# Substitutions in a minibinder against a DUF6299 domain-containing protein

The target is a DUF6299 domain-containing protein.

Target sequence: MSSRPALATAAGATLLLLAAGPAAPAEPYETVSVDPTGRVAADGAVTLSGTYRCTGGTGPVFVSSSVGQGSPTVKHGIGGTRAVCDGMDHRWENTGKPTPGHLKPGAARGEATLMELRPEGGLPLPRFHAAQQQDITLTEG

Starting binder: QSFSEKELIELIEQYMFVLEKLEGMIENAEESEDPEDREEYQKLYDKAKSALEILLRELAELEAEEDQ

Folding the sequences together gives this model.
Amino acid sequence: MSSRPALATAAGATLLLLAAGPAAPAEPYETVSVDPTGRVAADGAVTLSGTYRCTGGTGPVFVSSSVGQGSPTVKHGIGGTRAVCDGMDHRWENTGKPTPGHLKPGAARGEATLMELRPEGGLPLPRFHAAQQQDITLTEG
Amino acid sequence: QSFSEKELIELIEQYMFVLEKLEGMIENAEESEDPEDREEYQKLYDKAKSALEILLRELAELEAEEDQ
């Protein structure tokens, strides 16, 4: 009758789903970029920046960003900015202070995502308008 | 139940990603972000977490129904 105990052990498959990154489907002309240079201040605050372009949407859209150094699986969230999705190019700039001591001047990987949280039946249904991962350099400042 | 198993897994995946991004945005908002944005991010986080819990329950129920 029940053959599902083996599917319960598919916790590993669930973990694989967690590791499935933001392969966001983008509208043909929607983009987001991360500038090749970011800043890390003496107090540990990190600033990332870039450009974006988006259209449409029925809910708020955000430029979310993150950065990591060393391990490819470790990312630190660096703020978020509300996007203006009017079909025109805009710049974004996010500043945040991740856990002290984890980010230093030097090579890093930055990431930006245009993420909409569309209200659907009272739930914030996600739509991903664009995403980019970029090798960047953090400079002291 | 309006979603297939594949659709549920995809939505769960998306909400887990959303929660990760919102958590990072909340964590760093007080350093250089507009304080009003932190409150908005927290509200969205709470709603997305609730959505995820609903979807996980639906997936578990769908998996149980496929056992005969």
């Amino acid at each position: 009758m029940s053959s599902r105990p083996a599917l319960a052990t598919a916790a590993g498959a669930t973990l694989l789903l967690l590791a499935a990154g933001p392969a966001a489907p983008a509208e043909p002309y929607e983009t987001v970029s991360v500038d090749p240079t970011g800043r890390v201040a003496a107090d540990g605050a990190v600033t990332l920046s870039g450009t974006y372009r988006c259209t449409g949407g029925t809910g708020p859209v955000f430029v979310s960003s993150s950065v990591g150094q060393g391990s490819p699986t470790v990312k630190h969230g660096i703020g978020g900015t509300r996007a203006v999705c009017d079909g025109m190019d805009h710049r974004w700039e996010n500043t945040g202070k991740p856990t002290p001591g984890h980010l230093k001047p030097g090579a890093a990987r930055g990431e930006a995502t245009l993420m909409e949280l569309r209200p659907e039946g009272g739930l914030p249904l996600p739509r991903f308008h664009a995403a980019q991962q970029q090798d960047i350099t953090l400079t002291e400042g | 139940q309006s979603f297939s198993e594949k659709e549920l897994i995809e939505l769960i995946e998306q909400y887990m990603f959303v929660l990760e991004k919102l958590e990072g945005m909340i964590e760093n908002a007080e350093e250089s972000e507009d304080p009003e944005d932190r409150e908005e991010y927290q509200k969205l986080y709470d709603k997305a977490k609730s959505a995820l819990e609903i979807l996980l329950r639906e997936l578990a129920e769908l998996e149980a129904e496929e056992d005969q």

Structures and outcomes alike are computed rather than measured, with each effect reflecting how a prediction rates the interface.

## Q14→I and N28→I

The first candidate puts isoleucine at two polar positions on helix 1 of the starting binder. Q14 only grazes target P126, while N28 lies loosely against target I78, G79 and T95 through K97. Predicted binding is weaker, so the starting design remains the parent, the best so far on which each candidate is built.

The candidate cannot be placed reliably on the target. These peripheral sites may prefer polar side chains, though either substitution could be responsible.

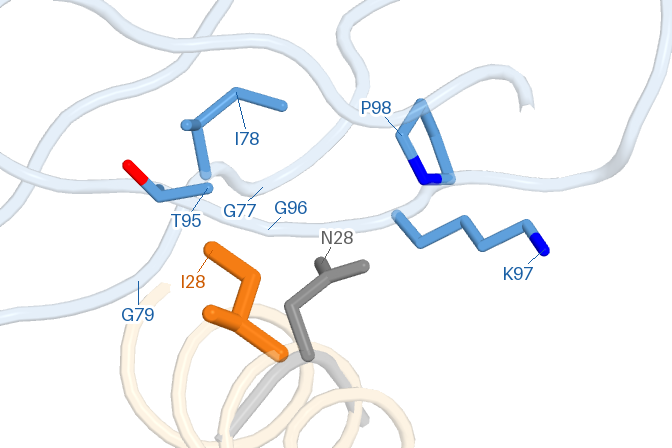
N28→I near target I78, G79 and T95 to K97, with the variant overlaid on the parent's pose, the old side chain gray, the new one orange and target residues blue. Only one of the repeated predictions is pictured each time, with dashes for its possible hydrogen bonds; the description keeps to bonds found in a majority of the models.

## E66→D

Binder E66, at the end of helix 2, has no consistent contact with the target. Shortening it to aspartate leaves predicted binding essentially unchanged, and the parent stays. The binder settles a little differently, but D66 also makes no lasting contact.

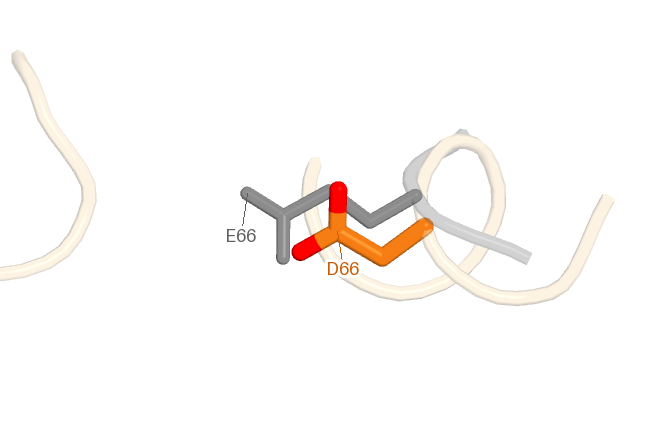
E66→D, with the old binder overlaid on the new pose and no target residue near enough to draw.

## K21→H and L52→Y

On helix 1, K21 rests against target S64 and M115, hydrogen-bonds to S66 and forms a salt bridge with E111. L52, on helix 2, does not engage the target. Predicted binding improves with this pair, which is carried forward as the new parent.

In an adjusted pose, H21 lies against target S64 and G77 and hydrogen-bonds to the S65 backbone. Binder F17 now reaches target S64, and binder E20 gains a hydrogen bond to the target's G77 backbone. A compact polar ring may suit these small strand residues well enough to offset the lost salt bridge. Y52 makes no steady contact, but neither substitution is tested alone, so the credit cannot be assigned.

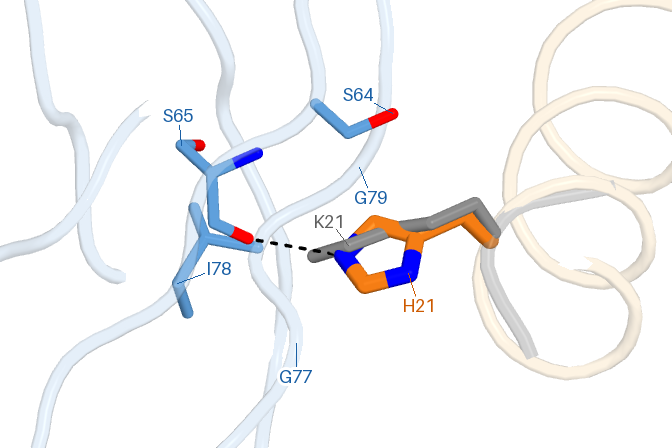
K21→H beside target S64, S65 and G77 to G79, with the old binder overlaid on the new pose.

## E40→P

Binder E40, on helix 2, forms a salt bridge with target R82. With proline here, predicted binding is much weaker, and the substitution is dropped.

No dependable complex emerges. Proline removes the charge and also lacks the amide hydrogen that a helix uses for its backbone bonds, so both pairing and local structure may suffer.

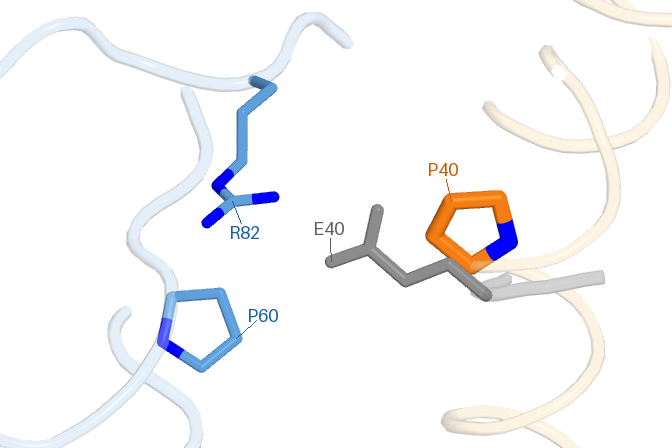
E40→P near target P60 and R82.

## Y15→F

Y15, on binder helix 1, lies against target P124 and P126 and hydrogen-bonds to the P124 backbone. Phenylalanine keeps the ring without its hydroxyl. Predicted binding falls sharply, and the parent keeps its tyrosine.

The binder's position becomes uncertain. Since only the hydroxyl is gone, its hydrogen bond probably helps hold the ring against these prolines.

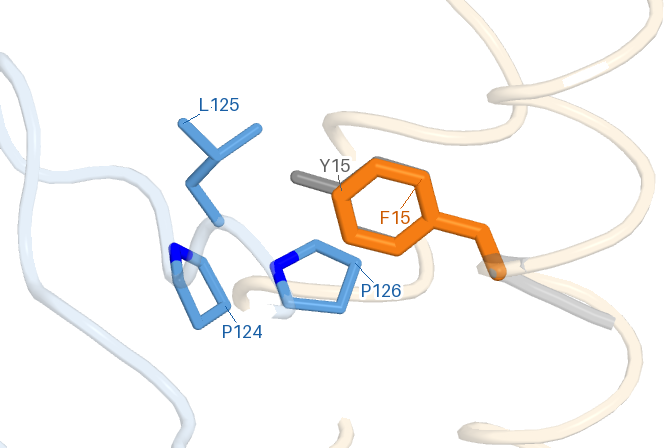
Y15→F beside target P124, L125 and P126, with the variant overlaid on the parent's pose.

## K47→R

Binder K47 leans from helix 2 onto target P124. Arginine preserves the charge, yet predicted binding is reduced and the parent stands.

R47 only skims target G122, L123 and P124. The binder moves, losing the hydrogen bond from its E20 to target G77 and the contact between its L22 and target L117. The broader guanidinium group may fit poorly here, with effects that spread to helix 1.

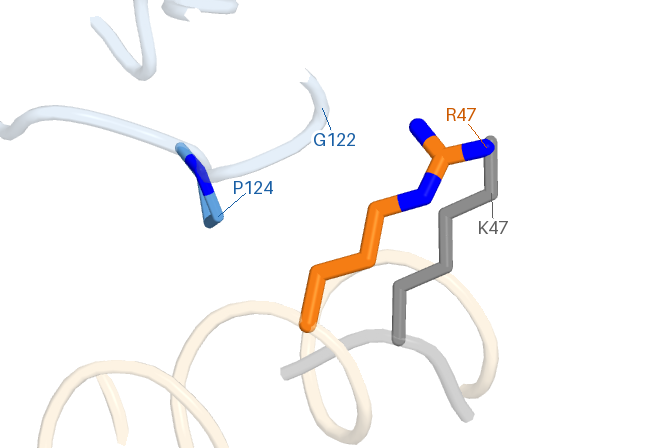
K47→R near target G122 and P124.

## M25→E and E40→A

M25, on binder helix 1, covers target F62 and G80, while binder E40 pairs with target R82. This candidate has far weaker predicted binding and is set aside.

It finds no well-defined placement. Glutamate would put a charge against a nonpolar surface, and alanine cannot make the salt bridge. Either could account for the loss.

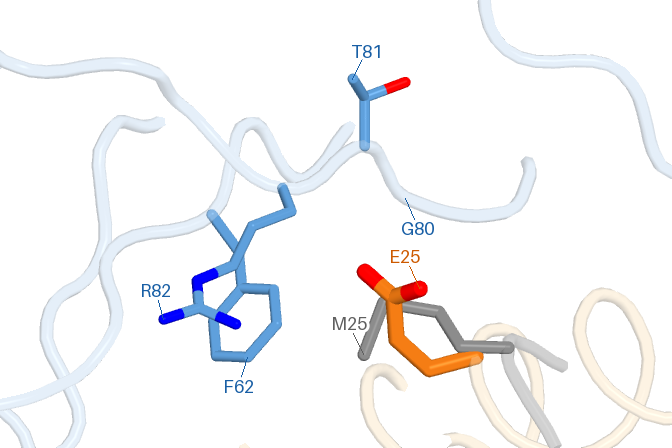
M25→E near target F62, G80, T81 and R82.

## E20→R and L44→R

Binder E20 hydrogen-bonds to the target's G77 backbone, and L44, on helix 2, nestles against target F62 and L117. Arginine at both positions greatly reduces predicted binding, so neither is kept.

The prediction settles on no trustworthy pose. R44 would bring a positive charge into a hydrophobic patch near target R82, and R20 is unlikely to reproduce a glutamate's hydrogen bond. Their effects cannot be separated.

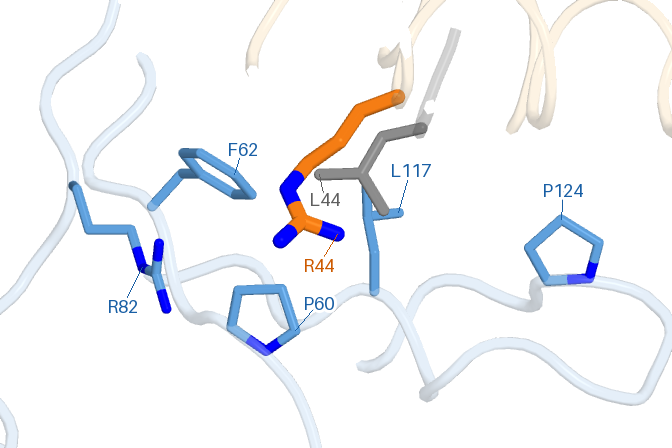
L44→R among target P60, F62, R82, L117 and P124.

## K47→F and A51→L

These binder positions lie a turn apart on helix 2, with K47 touching target P124 and A51 touching target L123. Predicted binding is much weaker with the two larger hydrophobic residues, and the parent is retained.

The complex is too uncertain to read contacts from. The helix may pass too close to the target here to accept the combined bulk, however suitable the chemistry looks.

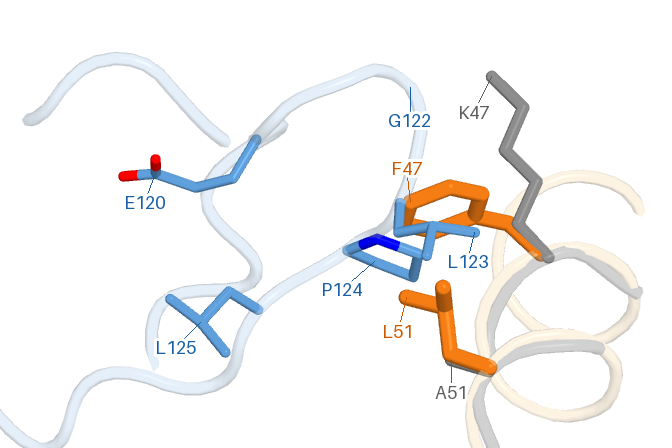
K47→F and A51→L near target E120 and G122 to L125, with the variant overlaid on the parent's pose.

## F17→M

In the parent, F17 on helix 1 contacts target S64, M115 and F128. Methionine gives weaker predicted binding and is not adopted.

The binder no longer docks convincingly. Methionine is still hydrophobic, which suggests that the flat, rigid ring matters, perhaps for its fit against target F128.

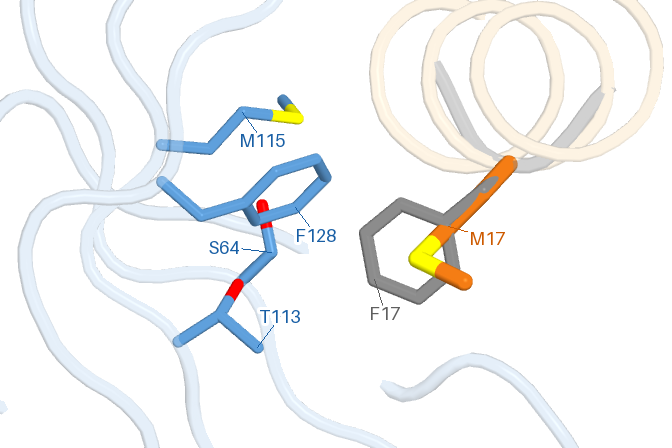
F17→M among target S64, T113, M115 and F128, with the variant overlaid on the parent's pose.

## L22→A and A48→I

L22, on binder helix 1, touches target L117, while A48, on helix 2, just brushes target P124. Shrinking one and enlarging the other reduces predicted binding, and the parent stays.

No reliable pose is available to explain this. Isoleucine may crowd target P124, or the pair may disturb how the binder's helices fit together.

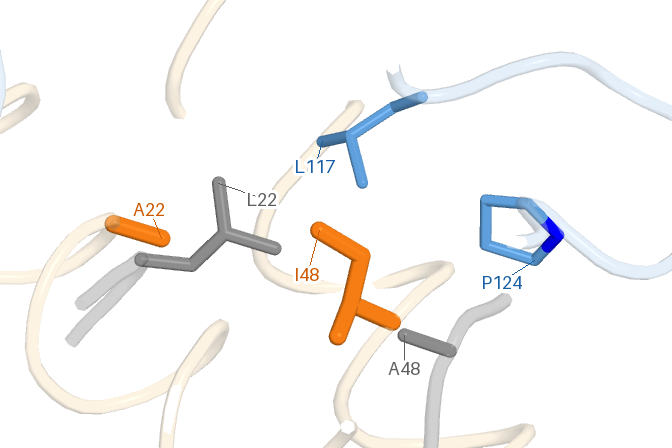
A48→I and L22→A near target L117 and P124.

## E20→D and L44→K

This candidate shortens binder E20, the hydrogen-bond partner of target G77, and puts lysine in place of L44, which contacts target F62 and L117. Predicted binding is greatly reduced, and both substitutions are discarded.

The placement is again unresolved. Aspartate may fall short of the target backbone, while lysine, like arginine earlier, would charge a hydrophobic contact. Both candidates also alter position 20, so position 44 cannot take the blame alone.

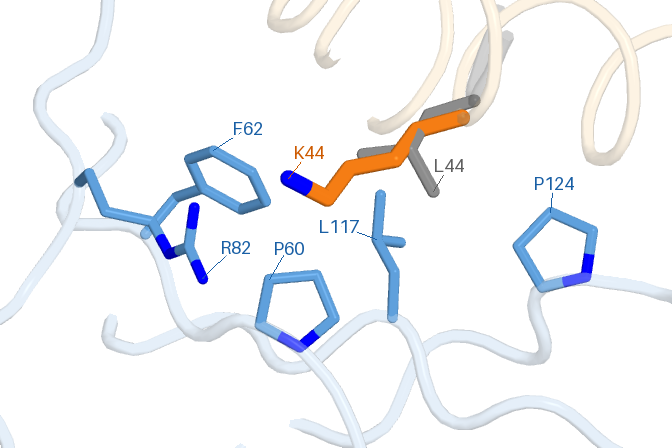
L44→K near target F62, R82 and L117, with the variant overlaid on the parent's pose.

## G24→V

G24, on binder helix 1, has no side chain and no stable contact with the target. Valine makes predicted binding much stronger, and this candidate becomes the parent.

V24 sits against target I78 and G79. As the binder resettles, its H21 gains a hydrogen bond to target S66 and a contact with G79, and its E20 closes up against target G77. Binder L22 loses touch with target L117. Valine probably fills a gap over a glycine-rich strand, where the target offers little bulk of its own. Replacing glycine may also steady the helix.

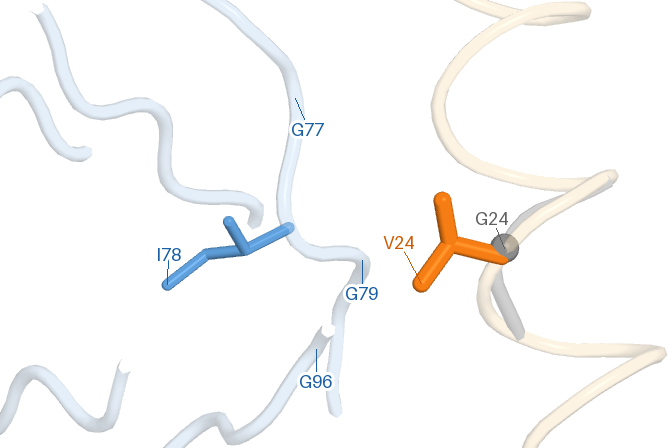
G24→V beside target G77, I78, G79 and G96, with the old binder overlaid on the new pose.

## K47→A

Binder K47 still rests on target P124 in the new parent. Trimming it to alanine makes no appreciable difference to predicted binding, so the parent keeps lysine.

A47 maintains the contact with target P124. The useful part of this side chain seems to lie near the helix, and its charge appears dispensable.

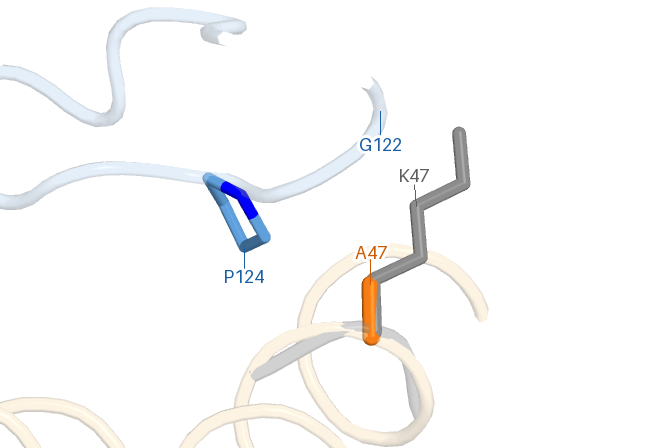
K47→A near target G122 and P124.

## I54→T

I54, on binder helix 2, has no persistent partner on the target. Predicted binding is about the same with threonine, and the parent is retained. The pose changes somewhat, but T54 likewise stays out of the interface.

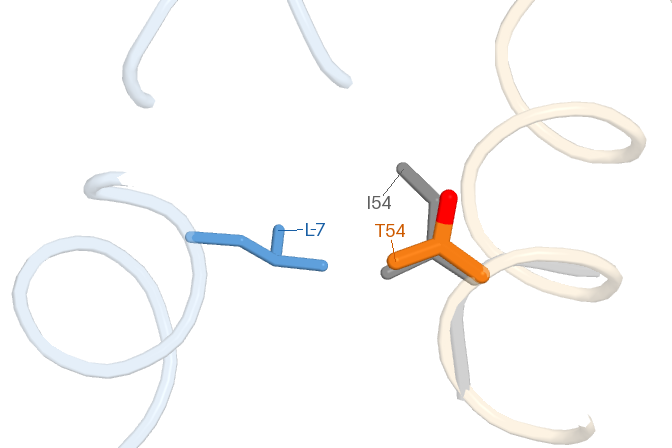
I54→T near target L7, with the old binder overlaid on the new pose.

## Y15→D and L44→F

Binder Y15 supplies a ring against target P124 and P126 and a hydrogen bond to the P124 backbone. Binder L44 contacts target F62 and L117. Together these substitutions leave predicted binding far weaker, and neither goes forward.

D15 retains only a glancing contact with target P126, while F44 keeps leucine's partners and adds target P60. The binder repositions, bringing its F17, V24 and A51 against target T113, G77 and P124, respectively. However, binder E20 loses its hold on target G77, and binder H21 its hydrogen bond to target S66. Losing the tyrosine is a plausible cause, though the larger F44 may also displace the binder.

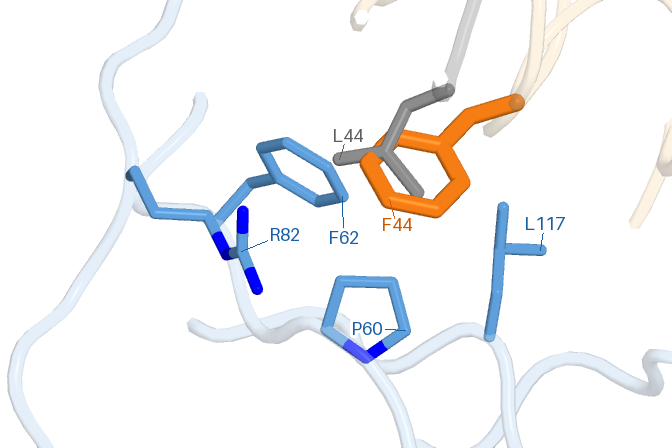
L44→F among target P60, F62, R82 and L117.

## Y15→F and I26→V

This candidate removes the hydroxyl from binder Y15, which hydrogen-bonds to target P124, now in the V24 parent. It also trims I26, a helix 1 residue with no regular target contact. Predicted binding is reduced, and the parent stands.

F15 lies along target P124, L125 and P126 without the hydrogen bond, and V26 remains uninvolved. The loss is milder than with Y15→F earlier, perhaps because V24 helps hold the binder in place, although I26→V clouds the comparison.

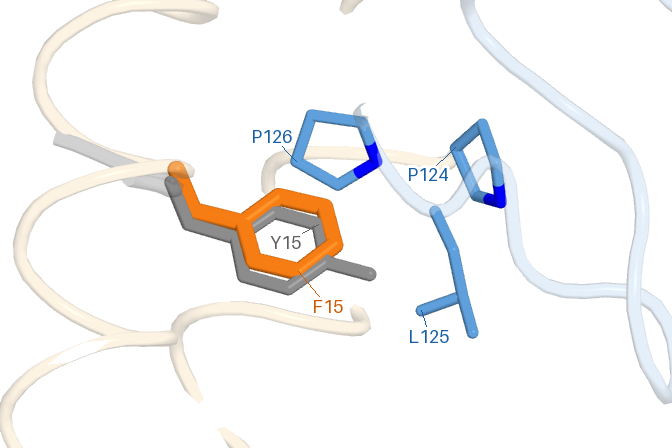
Y15→F beside target P124, L125 and P126.

## The final design

The best design is the G24→V candidate, which also carries K21→H and L52→Y. Its interface is modelled with confidence, and its predicted binding is much stronger than that of the starting binder.

Final binder: QSFSEKELIELIEQYMFVLEHLEVMIENAEESEDPEDREEYQKLYDKAKSAYEILLRELAELEAEEDQ

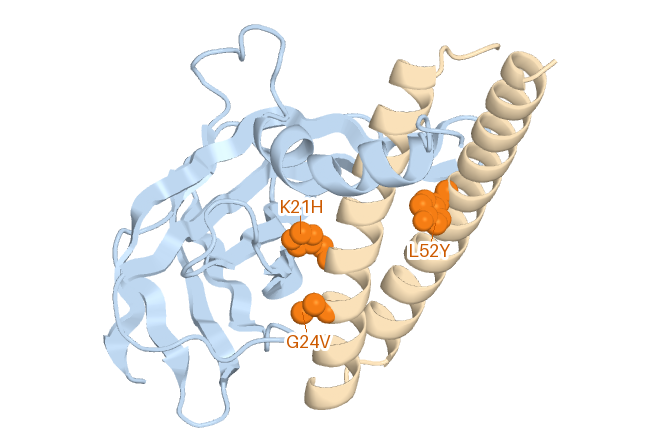
The whole final complex, with the target pale blue, the binder pale orange and side chains that differ from the start shown as orange spheres.

## What this target wants from a binder

The predictions favor hydrophobic cover of the target's strands, supported by hydrogen bonds to exposed backbone. On binder helix 1, the best-supported choices are tyrosine at 15 for the P124 backbone and nearby prolines, phenylalanine at 17 for M115 and F128, and valine at 24 for I78 and G79. Glutamate at 20 and histidine at 21 make polar contacts with target G77, S65 and S66, though neither is tested alone. At the edges, binder Q14 meets target P126 and F128, and binder N28 hydrogen-bonds to the T95 backbone.

Binder V18, M25, Y41 and L44 cover the target patch formed by F62, L117 and P126, which suggests keeping them hydrophobic. Beside them, binder position 40 appears to want an acid for target R82. Binder 47 accepts lysine or alanine, alanine at 51 suits target L123, and positions 54 and 66 tolerate the substitutions tried.

The predictions discourage losing the Y15 hydroxyl or the F17 ring, and placing proline at 40. With less certainty, since most of the evidence comes from paired substitutions, they also argue against charges at 25 or 44 and extra bulk where binder 47, 48 and 51 face target L123 and P124.